# Mutating a minibinder against a Clostridiaceae hemolysin-like protein

The target, a hemolysin-like protein from Clostridiaceae (possibly a single domain of it): MNNNCEVNCENTEENKSNRAYRQWVKFHIEAVNEGLKIRNASLKWGKFHDPNNKDIPISPEDISKINIEKHDTAIIASSGKENTASGTEGVFYICDENEDKIAAIYWDCPWSGSNKLTIDKYNTKFAIEQSPTMISSSGAIGDVNLKVSKIWA

The starting design, a 94-residue minibinder: QDPNEMVRLSRQELRRHLQRFLRREGVQVTAADFDFMVRVAYELPQEEGGPINQEQLRLLFIYITSEYQQEYQRSGGSGSNFPQQMLRRRRRQQ

The predicted pose of the binder on its target:
Amino acid sequence: MNNNCEVNCENTEENKSNRAYRQWVKFHIEAVNEGLKIRNASLKWGKFHDPNNKDIPISPEDISKINIEKHDTAIIASSGKENTASGTEGVFYICDENEDKIAAIYWDCPWSGSNKLTIDKYNTKFAIEQSPTMISSSGAIGDVNLKVSKIWA
Amino acid sequence: QDPNEMVRLSRQELRRHLQRFLRREGVQVTAADFDFMVRVAYELPQEEGGPINQEQLRLLFIYITSEYQQEYQRSGGSGSNFPQQMLRRRRRQQ
């Protein structure tokens, strides 16, 4: 291909779509030693999507039905919407097998301003090991690994 | 050491283990917050039926340290309400 296509494409919908998808997060949630349930997911901005295809949206309702078997990992992915300058901001709850809340996971990956990630724990029964410990302040939040372990027998 | 071996630690031994953990993780805390962390690390296993194994101890330290880091970030790094938040979580759980 030649460079003239790049010049002619600089204002296309595809280029604008790529900018909208620059704000994203993927949570890799591992149920280390006990099953977990994802509940009450919601979004202020952006969309959830298929972890392998950002063009395939997943509703907050469907995210809120995820069960993670012991020793398994689930991926919850979110990005800005195509053709918007919105970023992604939302919350979901990690619950135990009895549907009791373990933690609220809140994020804000804005188009402008600083990224935020908050883990608000509801009890002392589970540890959540986050990796990386610090997220980037700008750009995408990126991949966030959450290893969730029941502490007590 | 066998990671499944049950341990009973004195407060002093627990203090040393927690200090080593925080140093390895690069987490700096005030003396008052550290003393409170040690208190929580000592009391929670007893409330949950003591004794714990080495993996449970590691997870407990992760729990306590992550609570401190989240409160530090929530406060914007200018102050800490960490002990009050931990006390509230323990009361809600009861």

The site spans the target's strands and loops from L117 to I135 and from S149 to W152. Residues numbered 100 or above always belong to the target, and lower numbers to the binder. Binder helix 3 lies across the strands, helix 2 reaches W152, and helix 4 meets D120 through K125.

Every structure and mutational effect here comes from computer prediction, and none has been measured. Each candidate is compared with the baseline, the best design up to that point.

## Q19R

Q19R ranks about the same as the starting design, which remains the baseline. Neither glutamine nor arginine makes steady contact with the target from this helix 1 position.

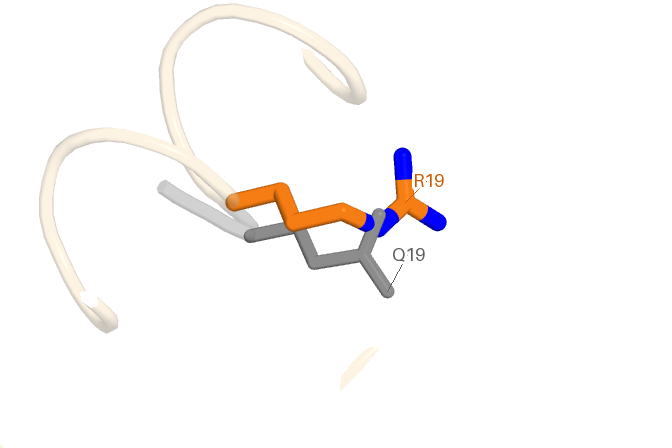
Q19R, with the old side chain gray and the new one orange; target residues, blue in these close-ups, are too distant to be drawn here. Here and below, any dashes link polar atoms that lie close in one sampled model; only those that persist from model to model count as bonds in the text.

## E67G

E67G is predicted to destabilize the complex severely. In helix 3, E67 rests against K121 and forms a salt bridge with it; with glycine, the binder cannot be placed reliably. Losing the charge pair is a likely cause, though glycine can also loosen a helix.

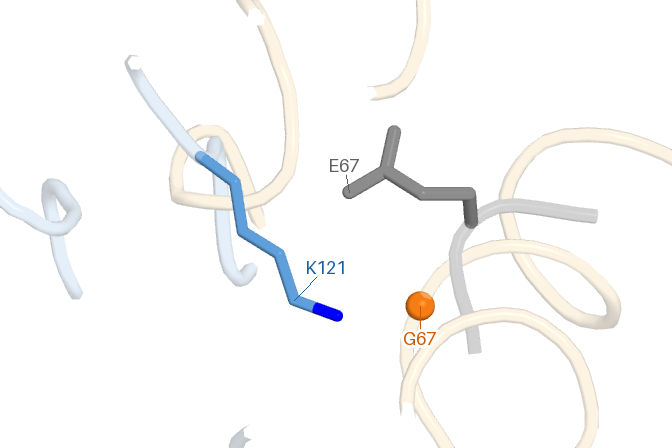
E67G laid onto the baseline's pose, beside target K121.

## P45L, Q56F and Q70N

This candidate ranks far lower, and its binding mode is uncertain. In the baseline, P45 of helix 2 touches W152, while Q56 and Q70 of helix 3 hydrogen-bond to the backbones of I151 and I119. Phenylalanine's side chain cannot make such a bond and asparagine may fall short, but the three effects cannot be separated.

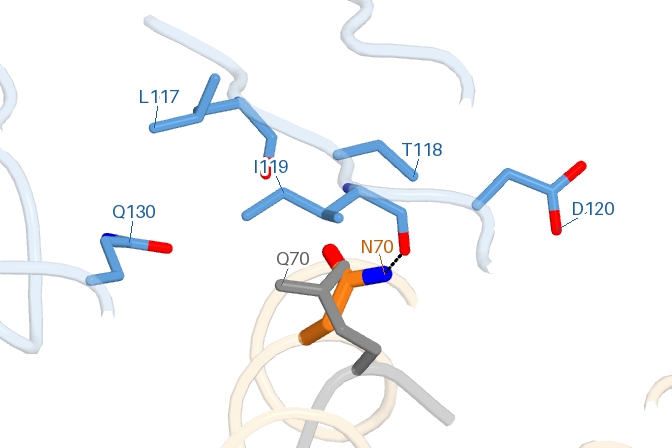
Q70N with target L117 through D120 and Q130.

## L44G and R89Q

The calculation strongly disfavors L44G with R89Q and finds no dependable pose. Glycine removes the helix 2 side chain that covers T124 and W152. Glutamine removes the helix 4 charge that pairs with D120, from a residue that also bonds to the K121 backbone. Either loss could matter.

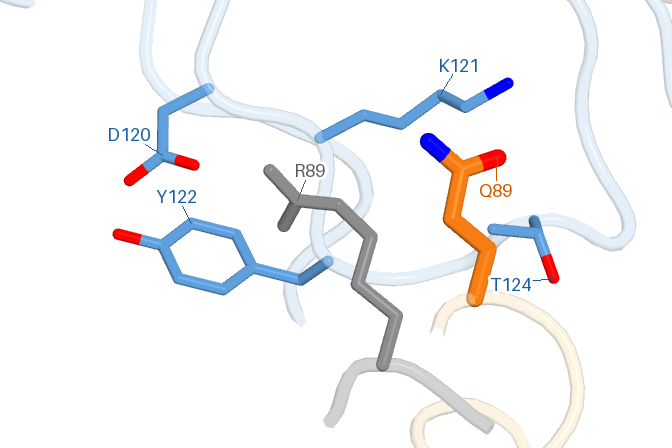
R89Q with target D120, K121, Y122 and T124.

## E48Y, L60I and E67H

This trio is expected to be a much weaker binder. Y48 trades helix 2's salt bridge to K125 for packing and a hydrogen bond to T124, and I60 in helix 3 still touches W152. H67 meets K121 without a salt bridge. Losing both charge pairs, along with Y63's hold on K121 and N123, may outweigh the gains.

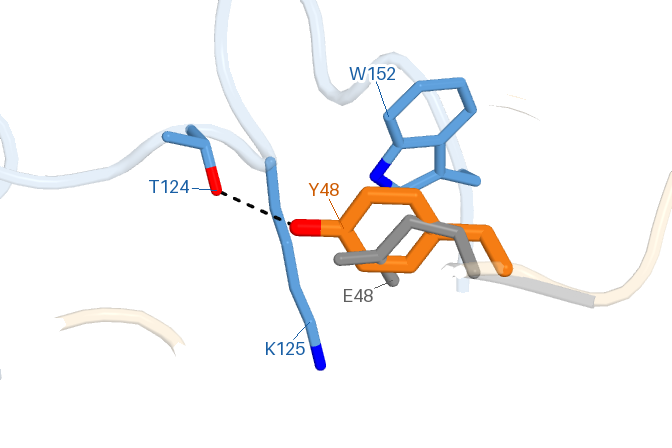
E48Y with target T124, K125 and W152.

## E48I and Y63T

E48I with Y63T is computed to be highly unfavorable. I48 keeps W152 but gives up the K125 salt bridge. In helix 3, Y63 spans K121, N123, T124, A127 and I151, whereas threonine offers only a hydrogen bond to K121. It probably leaves this central patch underfilled.

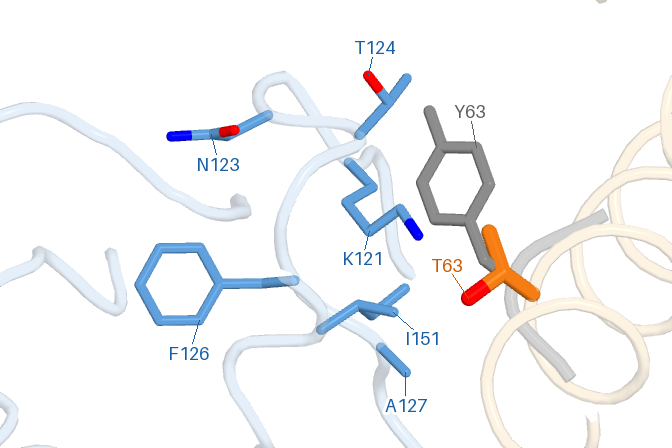
Y63T with target K121, N123, T124, A127 and I151.

## E48M, Y63L and Q93S

This candidate ranks higher, and all three mutations enter the baseline. M48 lies against W152 without the K125 salt bridge. L63 covers T124 and I151, and S93 in helix 4 preserves glutamine's hydrogen bonds to the T124 side chain and backbone.

Leucine may supply nonpolar bulk that threonine lacks, but no mutation can take sole credit. The contacts alone do not explain the gain, since even E67's salt bridge drops out of this model.

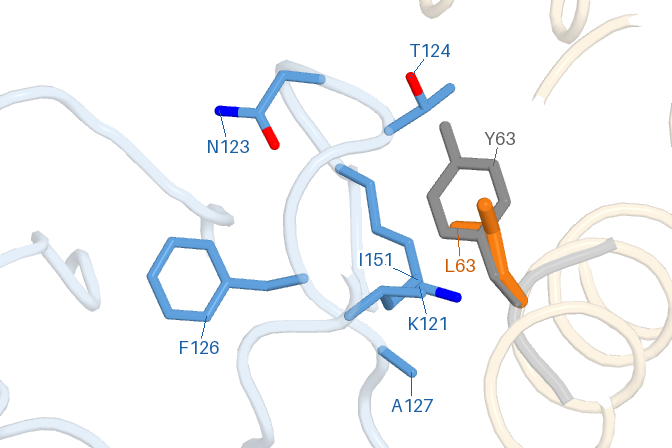
Y63L with target K121, N123, T124, A127 and I151.

## Q69F and Y72L

Q69F with Y72L is predicted to stabilize the complex, and both are carried forward. Neither helix 3 position had a steady partner before; now F69 sits on T133 and L72 on M134. Burying this extra nonpolar surface plausibly helps. Elsewhere, R92 gains a salt bridge to D120, while R58 loses its bridge to E129.

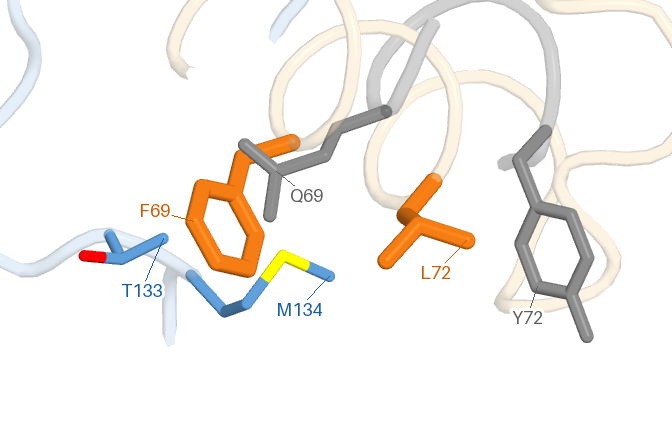
Q69F and Y72L with target T133 and M134.

## E67Q and L72A

The pair ranks far below the baseline. E67, again paired with K121 in the baseline, becomes a neutral glutamine that only grazes it, and alanine no longer reaches M134. R92 also loses its contacts with D120 through Y122. Glutamine is nearly glutamate's shape, which hints that charge matters, though the lost leucine may contribute.

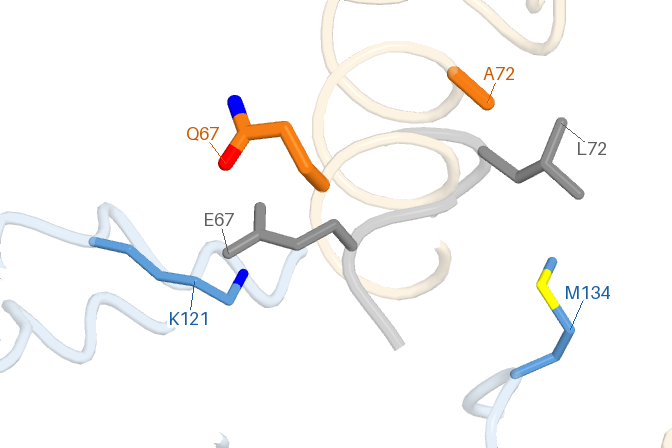
E67Q and L72A with target K121 and M134.

## E25K

E25K is expected to be a stronger binder and becomes the baseline. Glutamate at this helix 1 position has no steady target contact, but lysine forms a salt bridge with E129. The charge reversal likely helps by giving E129 a partner again. L59 and I62 also take over from L63 against A127.

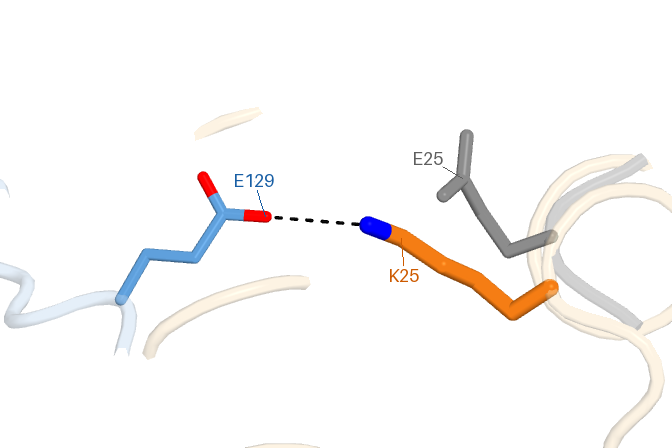
E25K with target E129.

## L63Y, R89Q and S93Q

These mutations are computed to be unfavorable together. Restored Y63 touches more target residues than leucine, and restored Q93 keeps the T124 hydrogen bonds. Q89, however, loses the D120 salt bridge, and S66 loses its bond to K121. Those polar losses may outweigh the broader packing.

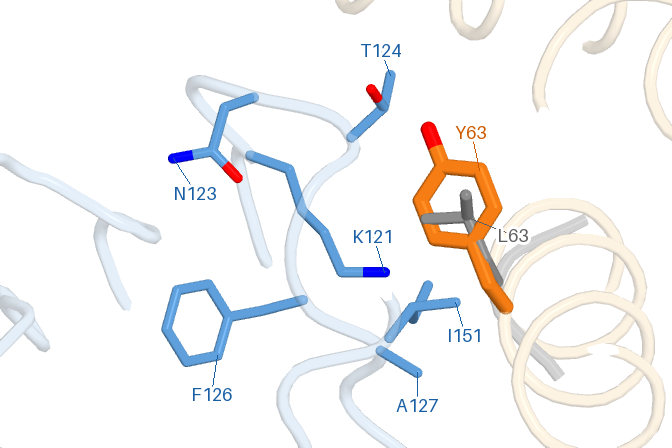
L63Y with target K121, N123, T124, A127 and I151.

## I52M, E67F and S93Q

This combination is predicted to be a far weaker binder. M52, in the loop before helix 3, keeps isoleucine's contact with W152. F67 touches K121 but cannot pair with its charge, and Q93 shifts from T124 to Y122 and N123. The K25–E129 bridge also disappears, suggesting a wider disturbance.

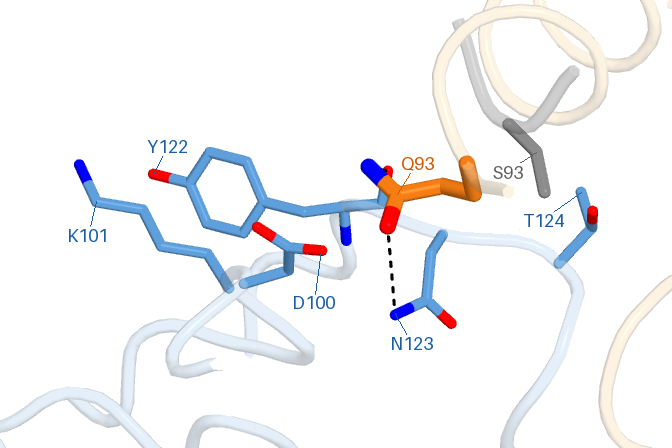
S93Q, with the old binder laid onto the new pose, near target Y122, N123 and T124.

## G79A and S93M

G79A with S93M ranks lower. Loop position 79 has no steady target contact before or after. M93 lies along N123 through K125, but lacks serine's hydroxyl and loses both hydrogen bonds to T124, the likelier cause.

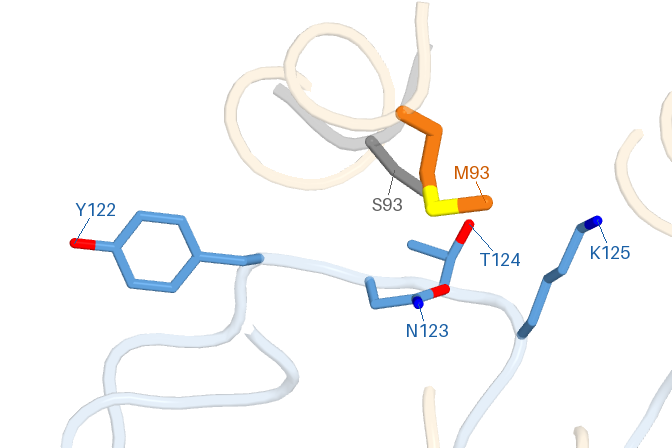
S93M with target Y122 through K125.

## Q70R and S93T

The calculation heavily disfavors this pair. R70 exchanges glutamine's hydrogen bonds to I119 and Q130 for one to the I128 backbone, and brings a positive charge near K121, probably causing repulsion. T93 has a hydroxyl yet makes no steady contact, so that group alone does not guarantee the T124 bonds.

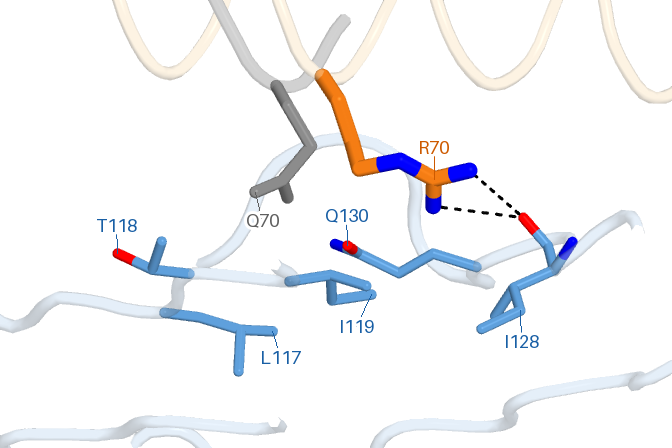
Q70R with target L117, T118, I119, I128 and Q130.

## M48E and S78N

M48E with S78N ranks much lower and yields no trustworthy pose. M48 packs against K125 and W152, while loop residue S78 has no steady partner. Glutamate may suit that packing less well, but the starting design accommodates it, so the contacts leave the size of the drop unexplained.

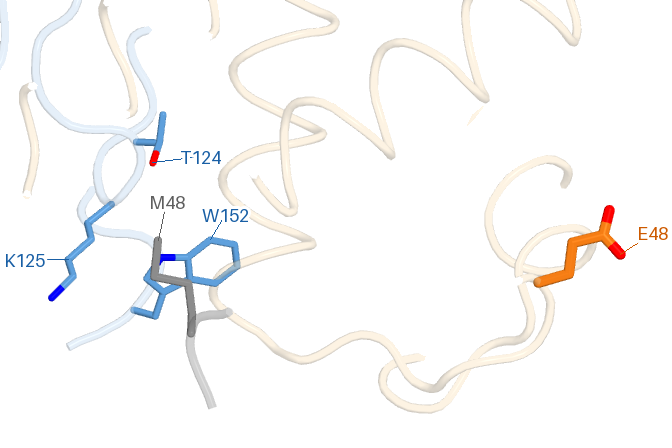
M48E laid onto the baseline's pose, with target T124, K125 and W152.

## F36E, Q73N and S93R

This candidate is predicted to destabilize the complex greatly. Position 36 in helix 2 stays off the interface, although a new charge there could disturb the binder's fold. In helix 3, the shorter N73 keeps M134 but loses glutamine's bond to the I135 backbone. R93 loses all of serine's steady contacts.

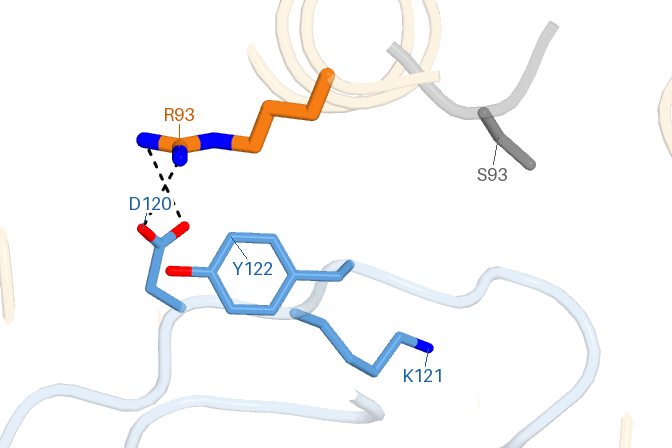
S93R, with the old binder laid onto the new pose, near target D120, K121 and Y122.

## D2N and S93M

D2N with S93M is disfavored by the calculation. Position 2, in the N-terminal loop, has no steady target contact either way. Methionine again replaces hydrogen bonding to T124 with packing alone.

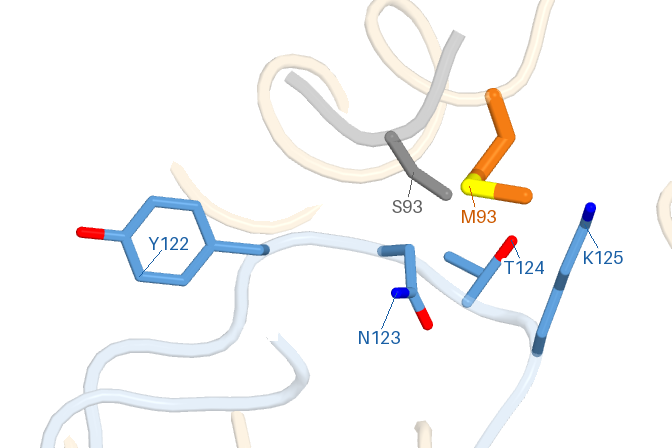
S93M, from the candidate with D2N, beside target Y122 through K125.

## S93M

By itself, S93M ranks far lower. M93 touches N123 through K125 without bonding to T124, so this isolated mutation supports the inference that those hydrogen bonds matter. The contacts do not explain why the penalty is larger here than alongside G79A or D2N.

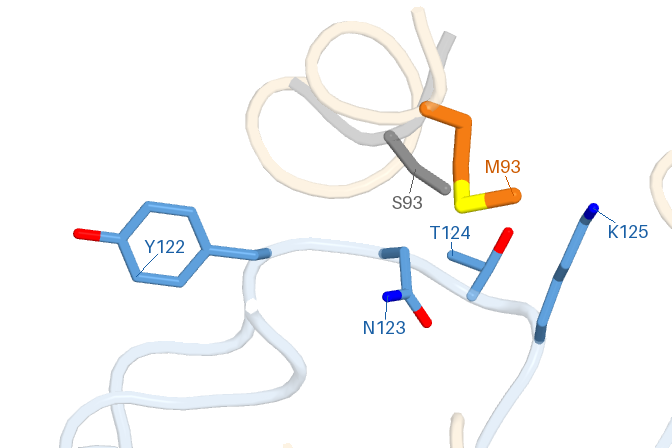
S93M alone, with target Y122 through K125.

## The final design

The best design overall is the E25K candidate, which also carries E48M, Y63L, Q69F, Y72L and Q93S. It ranks far above the start, with a confidently predicted interface.

Its sequence: QDPNEMVRLSRQELRRHLQRFLRRKGVQVTAADFDFMVRVAYELPQEMGGPINQEQLRLLFILITSEYFQELQRSGGSGSNFPQQMLRRRRRSQ

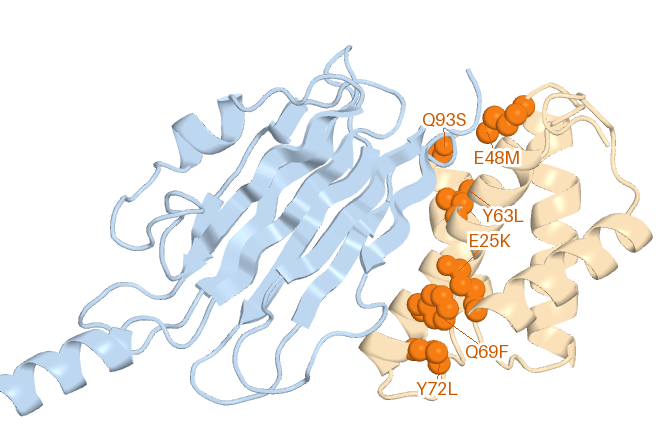
The whole final complex, with the target pale blue, the binder pale orange and side chains that differ from the start as orange spheres.

## What this target wants

The predictions favor complementary charges: K25 opposite E129, E67 opposite K121, and R89 and R92 opposite D120. Single mutations support K25 and E67, while the arginines' case is less direct.

They also favor nonpolar packing, with M48, I52 and L60 around W152, L59 and L63 against I151, and F69 and L72 over T133 and M134. The evidence here comes from combined mutations and modelled contacts.

Hydrogen bonds complete the predicted interface. Glutamines 56, 70 and 73 reach the target's backbone, and serine is the best-supported choice at 93, facing T124.

The calculations argue against removing the negative charge at 67 or putting methionine at 93. More tentatively, they disfavor arginine at 70, glutamine at 89, and very small side chains at 63 and 72.